Engineer: The target is a DUF2169 domain-containing protein from Reyranella sp.

Target sequence: MIKKAILAPRNSQIVICDPGHEVEVPRWKRNANHASTDTCILMGCLMDADGPTHFKLGEIDEVDPGRPPAFQGELKTPTRKIALESVDGHTVLDAPVPHERTMIRVWTNHEREPDEVIVGFE

Starting minibinder: MSKLSREQLLVAAEAAIRGGAEAGLDGIEVAKLYLKAMDDLTDEEADEIIAEALKILESITEEEFEERLTLFRPGYLEESIGRFVRELKAR

The two are predicted to dock like this:
């Protein structure tokens, strides 16, 4: 199943995490457009004042656009759920996952200010 | 709720105080308006954060401030606060 949303998230970023579990929010390295810990992935997107970002969430084999991901890593998902959240606490998209550790891939359409962010899980 | 952490609010306030002052505005008032717009805080919550942010700014070096900014995407606070200040001045 593929889920889609369009919004301009505050702080021009999206949070990928298990919403039922406390997360360790990463610090950003200089010039990075993403940051992560074992429990939290941050991905930068278009400035909220510049327009909305198009988000997609689904299984990797369903959403893979055929190009290298901007980020790949394993996320702890102890409640077997993942969500894309805005920083103000609103769930943008969510999905169940089968395991307590989930491989995540993120694709974007621009290195610094993407307005398309695709999140794949397996 | 999944709101900004206290440390993120502190860093945002620090940046807004500096950015407001650099623009010739009351940095404390700019930070209060900015925090309430960014995270839906009450006046009391914003005042508490700003009071602590002022103490932090008085006690840290520029290098330490730059390290604290790493809680946000590079360049975000500068751009966001800059736009916010320009809108305030246009009123």
């Amino acid at each position: 199943m593929i889920k889609k949303a369009i919004l301009a998230p505050r702080n021009s970023q999206i949070v990928i995490c298990d919403p039922g579990h406390e997360v360790e929010v990463p610090r950003w390295k200089r010039n990075a457009n993403h940051a992560s810990t074992d429990t939290c992935i941050l991905m930068g997107c278009l400035m909220d004042a510049d327009g909305p970002t198009h988000f997609k969430l689904g299984e990797i084999d369903e959403v893979d656009p055929g190009r290298p991901p901007a980020f790949q890593g394993e996320l702890k998902t102890p409640t077997r759920k993942i969500a894309l959240e805005s920083v103000d606490g609103h769930t943008v998209l969510d999905a169940p996952v089968p395991h307590e550790r989930t491989m995540i891939r993120v694709w974007t359409n621009h290195e610094r200010e993407p307005d398309e962010v695709i999140v794949g899980f397996e | 709720m999944s709101k900004l952490s206290r440390e993120q609010l502190l860093v945002a306030a620090e940046a807004a105080i500096r950015g407001g002052a650099e623009a010739g505005l009351d940095g404390i008032e700019v930070a209060k308006l900015y925090l309430k717009a960014m995270d839906d805080l009450t006046d009391e919550e914003a005042d508490e954060i700003i009071a602590e942010a002022l103490k932090i700014l008085e006690s840290i070096t520029e290098e330490e401030f730059e390290e604290r900014l790493t809680l946000f995407r590079p360049g975000y606070l500068e751009e966001s606060i800059g736009r916010f200040v320009r809108e305030l001045k246009a009123r």

Analyst: Every structure and effect on binding here is a prediction model's estimate, presumably sensible but not measured.

Engineer: What happens when the starting binder takes S2R, R73P and Y76F?

Analyst: The result is a predicted loss. Two binder loop residues change, Ser2 to arginine and Arg73 to proline, while Tyr76 in helix 5 loses its hydroxyl. Neither design has a reliable placement on the target, so contacts can't explain the result. The starting design stays as the parent, the best design so far, on which each variant is built.

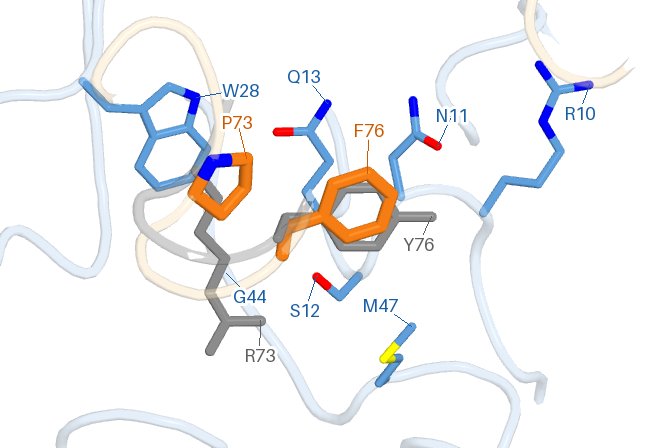
R73P and Y76F, with old side chains in gray, new ones in orange, and target residues including Asn11, Gln13, Trp28 and Met47 in blue. Only one of the repeated predictions is pictured each time, with dashes for its possible hydrogen bonds; the text follows the consensus of the predictions, so the two can differ.

Engineer: What about A37R with E66K?

Analyst: The prediction is about level. The binder's Ala37 in helix 2 and Glu66 in helix 4 both become positively charged, but the binding mode remains uncertain. Neither change is kept.

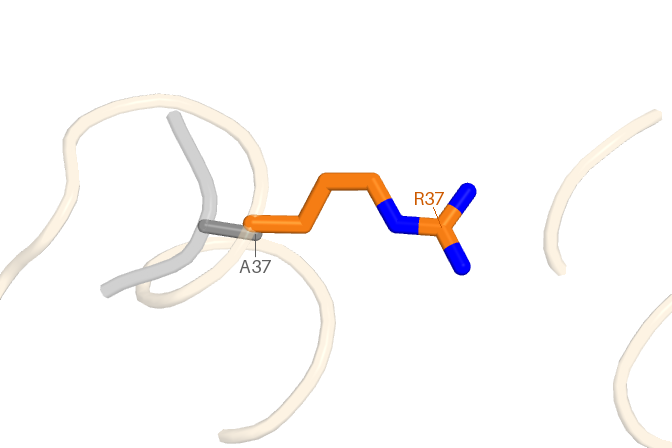
A37R, with no target residue near enough to be drawn.

Engineer: And R68W with L71E?

Analyst: That pair gives a predicted loss. In the binder's helix 4, Arg68 trades its charge for a large aromatic ring, and hydrophobic Leu71 becomes an acid. Without a trustworthy complex, I can't say which matters.

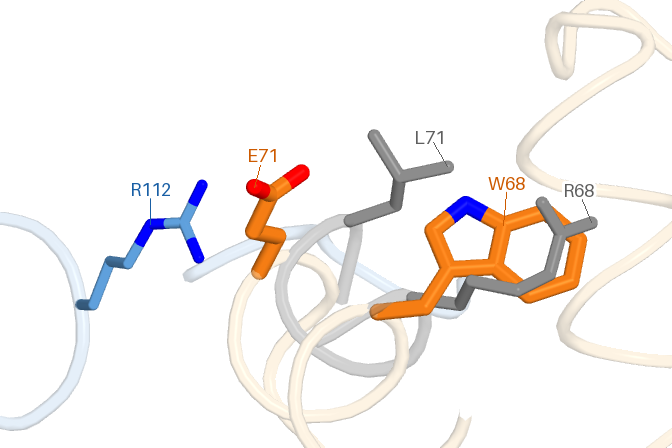
L71E and R68W near target Arg112, with the old binder laid onto the new pose.

Engineer: How does E66A do alone?

Analyst: It is predicted to be neutral, and the binder still has no settled position. Removing the charge of its Glu66 makes little difference, as did reversing it alongside A37R, which suggests this parent doesn't depend on that acid.

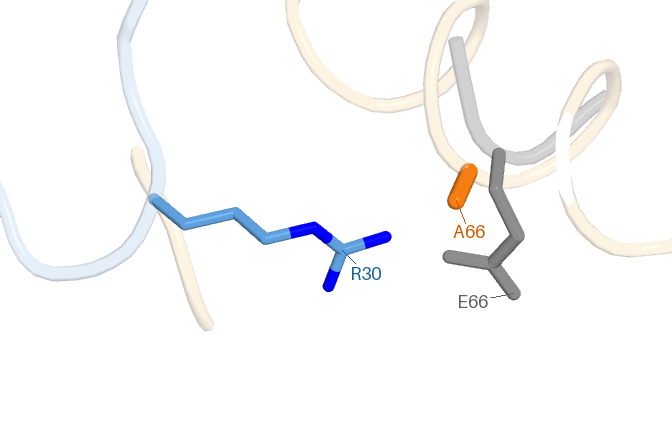
E66A, shown with target Arg30.

Engineer: What does L71F do?

Analyst: There is no real predicted gain or loss. Binder position 71 in helix 4 stays hydrophobic and becomes aromatic, but the placement is still doubtful, so the parent keeps leucine.

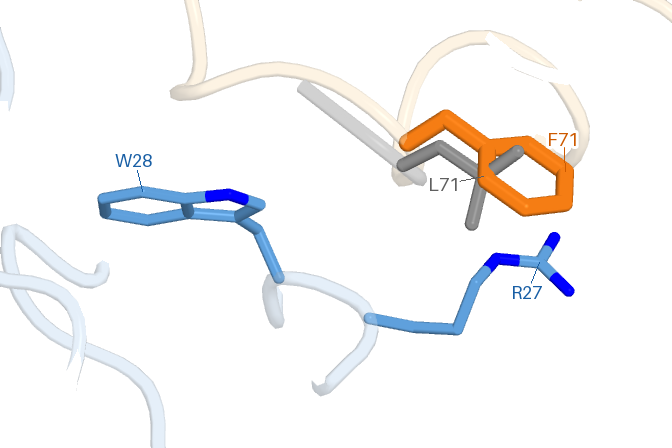
L71F, shown with target Arg27 and Trp28.

Engineer: Suppose helix 5 takes E79M and R83L.

Analyst: A predicted loss follows. The binder's Glu79 and Arg83 both give up their charges for hydrophobic side chains. The greasier surface produces no well-defined interface, so there are no dependable contacts to interpret.

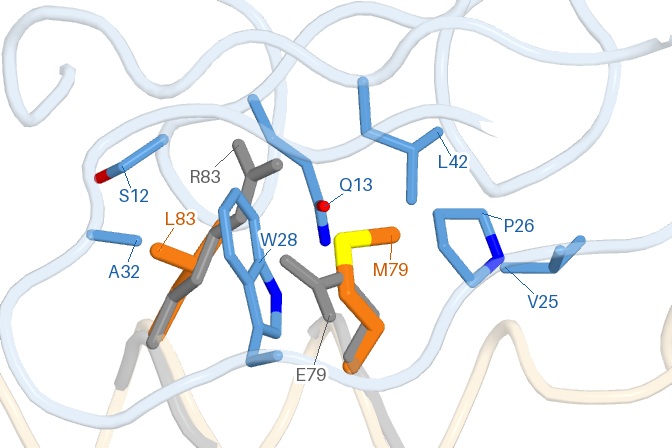
R83L and E79M near target Gln13, Val25, Trp28 and Leu42, with the old binder superimposed on the new pose.

Engineer: How do T70Y, R73M and E79S fare together?

Analyst: They come out as a predicted loss. The binder gains an aromatic ring in place of Thr70 in helix 4, and loses the charges of Arg73 in the loop and Glu79 in helix 5. The docking remains unclear, and the three effects can't be separated.

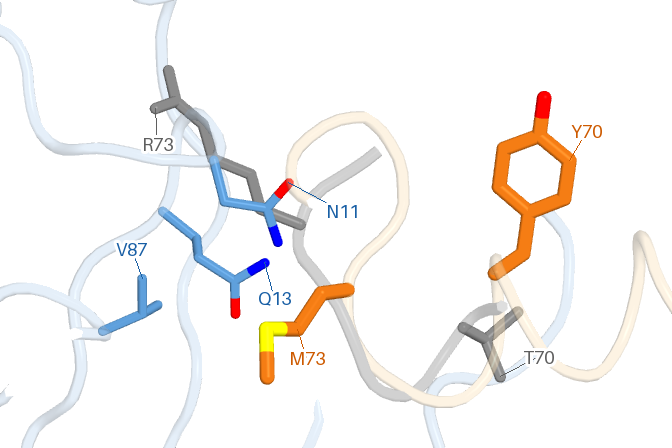
R73M and T70Y near target Asn11, Gln13 and Val87, with the old binder laid onto the new pose.

Engineer: And the single change S80G?

Analyst: It brings a predicted loss. The binder's Ser80 sits in helix 5, and glycine tends to destabilize helices. That is a possible cause inferred from general chemistry, since neither design offers credible contacts.

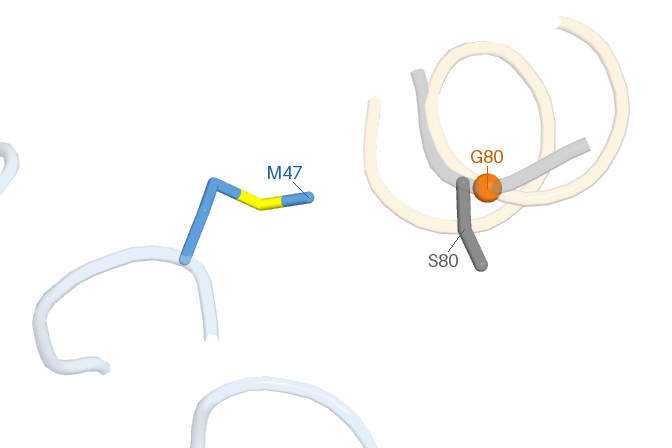
S80G, shown with target Met47.

Engineer: What comes of R73I, P74F and R83M?

Analyst: The variant shows a predicted loss. The binder's Arg73 and Arg83 become hydrophobic, and the loop loses the backbone restraint of Pro74. Where it would sit on the target is unresolved, and so is the cause.

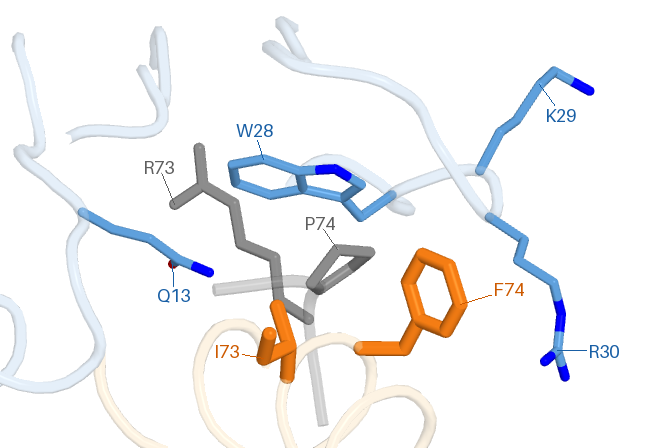
R73I and P74F near target Gln13, Trp28, Lys29 and Arg30, with the old binder overlaid on the new pose.

Engineer: How about K3P with P74V?

Analyst: That is a predicted loss too. A proline replaces the binder's Lys3 at the start of helix 1, while another leaves the loop at position 74. Both alter backbone freedom, but no reliable complex links either to the outcome.

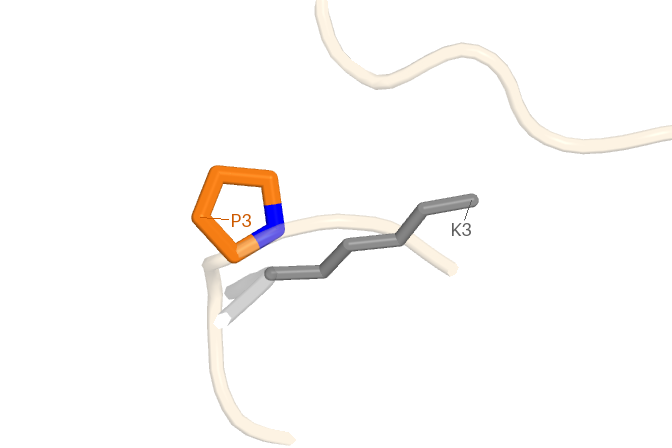
K3P, with the old binder laid onto the new pose and no target residue close enough to draw.

Engineer: What if L71F comes with S2N?

Analyst: The prediction is essentially unchanged, as with L71F alone. Swapping the binder's loop residue Ser2 for another small polar side chain leaves the placement uncertain. The starting design is still the parent.

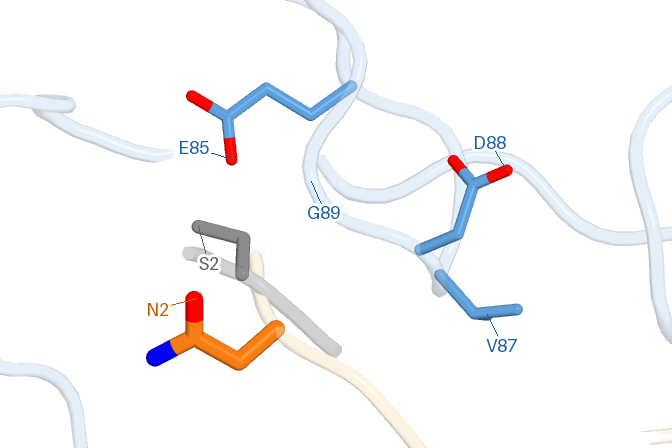
S2N, shown with target Glu85, Val87, Asp88 and Gly89.

Engineer: What do M38R and R73P do together?

Analyst: They give a large predicted gain, and the binder now has a defined position on the target. Its Arg38 in helix 2 forms a salt bridge with target Asp48 and a backbone hydrogen bond to target Arg10. In the binder's loop, Pro73 rests against target Gln13 and Trp28.

Arginine supplies a charge that methionine lacks, and proline plausibly stiffens the loop while offering a ring that suits tryptophan. Neither change is isolated, though, and R73P was also part of a predicted loss alongside S2R and Y76F. Both pass into the new parent.

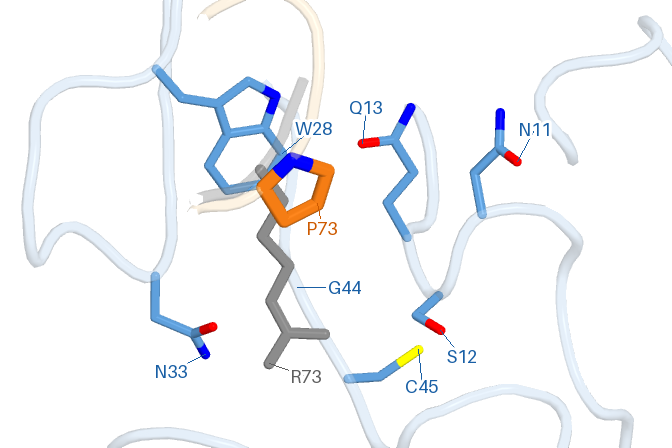
R73P, with target residues including Asn11, Ser12, Gln13 and Trp28.

Engineer: On that parent, what about S5F, T70Y and F72M?

Analyst: The predicted gain is large, and all three are carried forward. In helix 1, the binder's Ser5 had no steady contact, whereas Phe5 lies against target Arg10, Val87 and Asp88. Binder Thr70 touched and hydrogen-bonded to target Arg27. Tyr70 instead lies along target Trp28, Lys29 and Arg30, hydrogen-bonding to Arg30 and keeping the backbone-to-backbone bond with Trp28. The binder's loop residue Met72 meets target Asn11, as Phe72 did.

Elsewhere, binder Leu4 reaches target Leu42 and binder Pro74 reaches target Arg30, while binder Glu67 loses its backbone hydrogen bond to target Arg27. The extra hydrophobic packing from helix 1 is a plausible contributor, but no single change can take the credit.

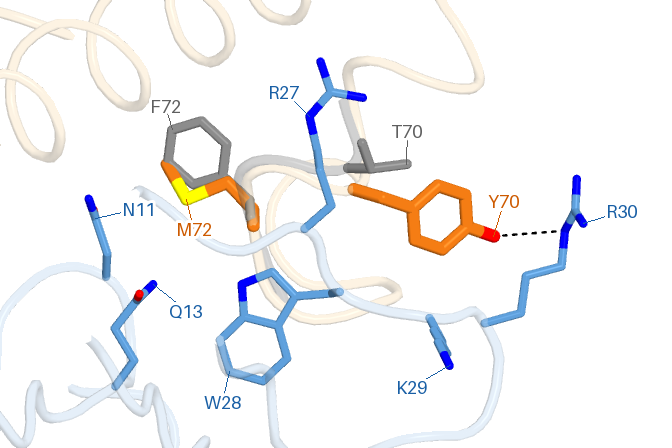
T70Y and F72M, shown with target Asn11, Gln13 and Arg27 through Arg30.

Engineer: How does a variant with L4P, E7D and Y70K fare?

Analyst: It suffers a large predicted loss. The binder's Leu4 nestled among target Val15, Val25, Leu42 and Val87, and Pro4 reaches only Val25. Also in helix 1, Glu7 grazed target Val25, while Asp7 has no steady partner. Binder Lys70 keeps the backbone bond with target Trp28 but drops tyrosine's other contacts, and binder Glu67 regains its bond to target Arg27. Pulling leucine out of a hydrophobic patch is a likely cost, though the changes aren't separated. The parent stands.

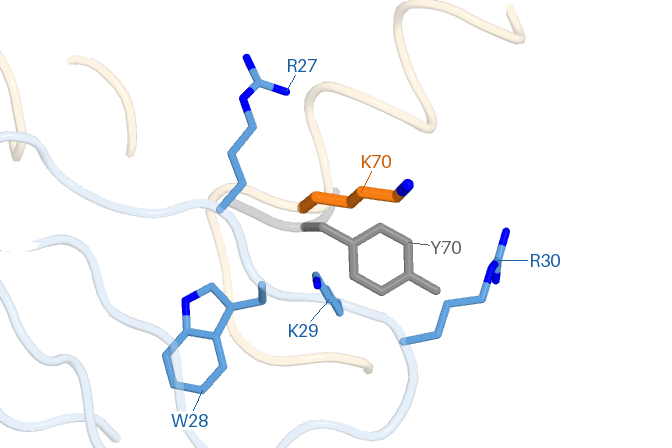
Y70K, shown with target Arg27, Trp28, Lys29 and Arg30.

Engineer: And Y70S by itself?

Analyst: That yields a predicted gain and becomes the parent. The binder's Ser70 gives up tyrosine's packing along target Trp28 to Arg30 and its hydrogen bond to Arg30. It keeps the backbone bond with Trp28, and touches and hydrogen-bonds to target Arg27, as threonine did. Binder Glu67 recovers its backbone bond to Arg27, while binder Arg38 loses its own to target Arg10.

I infer that a small hydroxyl side chain suits Arg27 and lets helix 4 sit well. Tyrosine arrived in a successful group of changes, yet its broader contact proves dispensable.

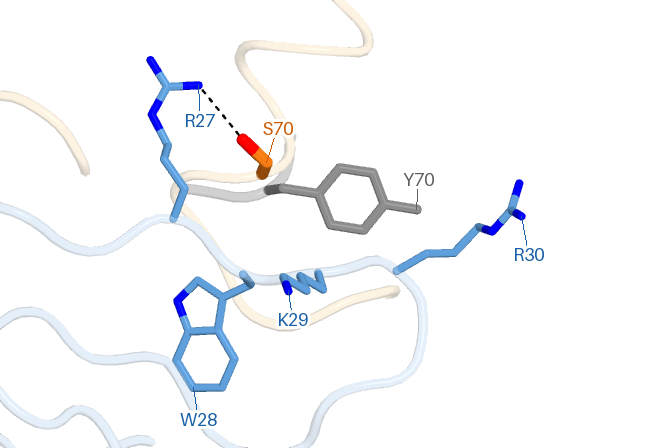
Y70S, shown with target Arg27, Trp28, Lys29 and Arg30.

Engineer: What is the effect of Q8E?

Analyst: It causes a large predicted loss. In helix 1, the binder's Gln8 hydrogen-bonds to target Asn11 and Gln13. Glu8 keeps both partners and also touches target Val87, so its own contacts don't explain the result. Nearby, however, binder Lys3 leaves target Val25, and binder Leu4 leaves target Val15 and Leu42. Glutamate can't donate hydrogen bonds from its charged side chain and is costly to shield from water, which may unsettle helix 1. Gln8 stays.

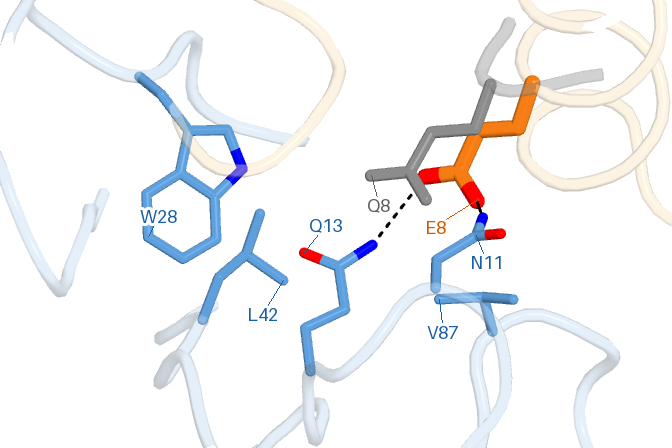
Q8E, shown with target Asn11, Gln13, Trp28, Leu42 and Val87.

Engineer: What about R68F, M72A and R83Q?

Analyst: Together they produce a large predicted loss. The binder's Arg68 only brushed target Arg27, and Phe68 has no steady contact. Binder Ala72 loses methionine's packing against target Asn11 and just grazes Trp28. Binder Arg83 lay against target Met47 and formed a salt bridge with Asp50, whereas Gln83 only skims Met47 and Ala49.

The salt bridges from binder Arg38 to target Asp48 and binder Asp39 to target Arg10 also go, as does binder Lys3's contact with target Val25. New contacts from binder Ser2, Asp40 and Glu66 to target Val87, Arg10 and Arg30, respectively, don't make up the difference. The broken charge pairs may matter, but I can't single out one change.

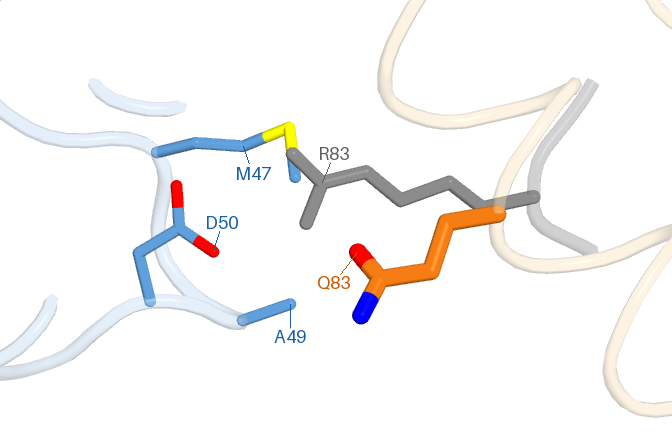
R83Q, shown with target Met47, Ala49 and Asp50.

Engineer: How do K3L and Y76Q turn out?

Analyst: The predicted loss is large. The binder's Lys3 rested on target Val25, and Leu3 finds no steady partner. In helix 5, binder Tyr76 covered target Asn11, Ser12 and Met47, while Gln76 offers only a hydrogen bond to Ser12. Binder Leu4 slips off target Val15 and Leu42, binder Asp39 loses its salt bridge with target Arg10, and binder Glu79 ends up near the like charge of target Glu113. A flexible amide probably can't replace the broad ring, although K3L may share the blame.

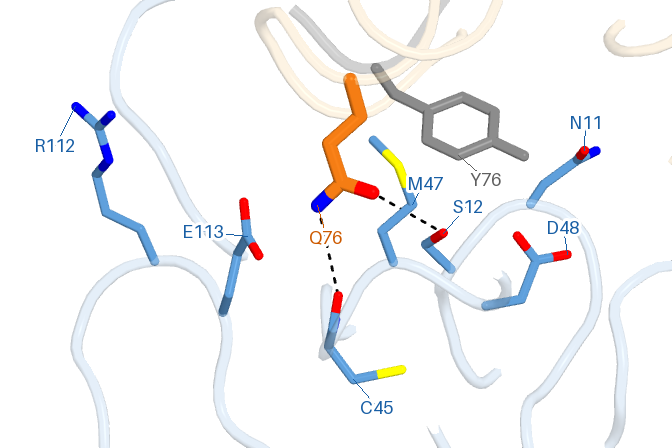
Y76Q, with target residues including Asn11, Ser12, Met47 and Glu113.

Engineer: And L71D?

Analyst: It leads to a large predicted loss. The binder's Leu71 lay against target Arg27, and Asp71 forms a salt bridge with it instead. Binder Ser2 gains a hydrogen bond to the backbone of target Val87, and binder Phe5 touches target Arg10. But binder Lys3 loses target Val25, and binder Leu4 loses target Val15 and Leu42. Aspartate is short and a poor helix former, so the charge pair may not repay the lost nonpolar packing. The parent keeps Leu71.

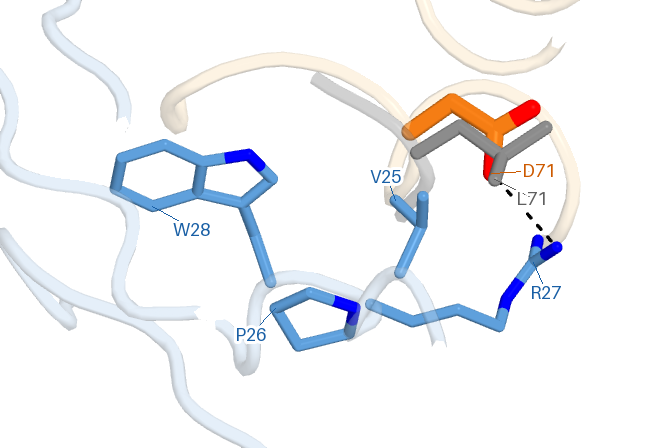
L71D, shown with target Val25, Pro26, Arg27 and Trp28.

Engineer: Which design is best overall?

Analyst: It is the parent produced by Y70S, which differs from the start by S5F, M38R, T70S, F72M and R73P. It shows a large predicted gain over the starting design, with a confidently modelled interface.

Final sequence: MSKLFREQLLVAAEAAIRGGAEAGLDGIEVAKLYLKARDDLTDEEADEIIAEALKILESITEEEFEERLSLMPPGYLEESIGRFVRELKAR

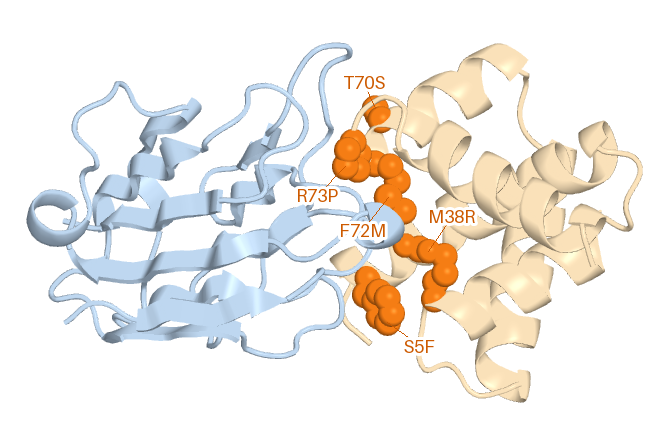
The whole final complex, with the target in pale blue, the binder in pale orange and side chains that differ from the start as orange spheres.

Engineer: So what does this target want from a binder?

Analyst: In the binder's helix 1, the predictions favor hydrophobic side chains, with Leu4 on target Val15, Val25 and Leu42, and Phe5 on target Val87 and Asp88. Beside them, they favor a neutral amide at binder position 8, facing target Asn11 and Gln13.

Around target Arg27, they favor a small hydroxyl at binder position 70, whose backbone pairs with target Trp28, and a nonpolar residue at 71. The following binder loop puts Met72 on target Asn11, and Pro73 and Pro74 on target Trp28, while the binder's aromatic Tyr76 spans target Asn11, Ser12 and Met47. Charge pairs complete the modelled interface: binder Arg38 with target Asp48, binder Arg83 with target Asp50, and binder Asp39 and Asp40 with target Arg10.

The evidence is cleanest at binder positions 8, 70 and 71, where single changes argue against acids at 8 and 71 and for serine over tyrosine at 70. The rest comes from grouped changes or contacts alone. With that caution, the predictions also disfavor trimming the binder's Met72, Tyr76 or Arg83, and disturbing the packing of its Leu4, which recurs in several large predicted losses.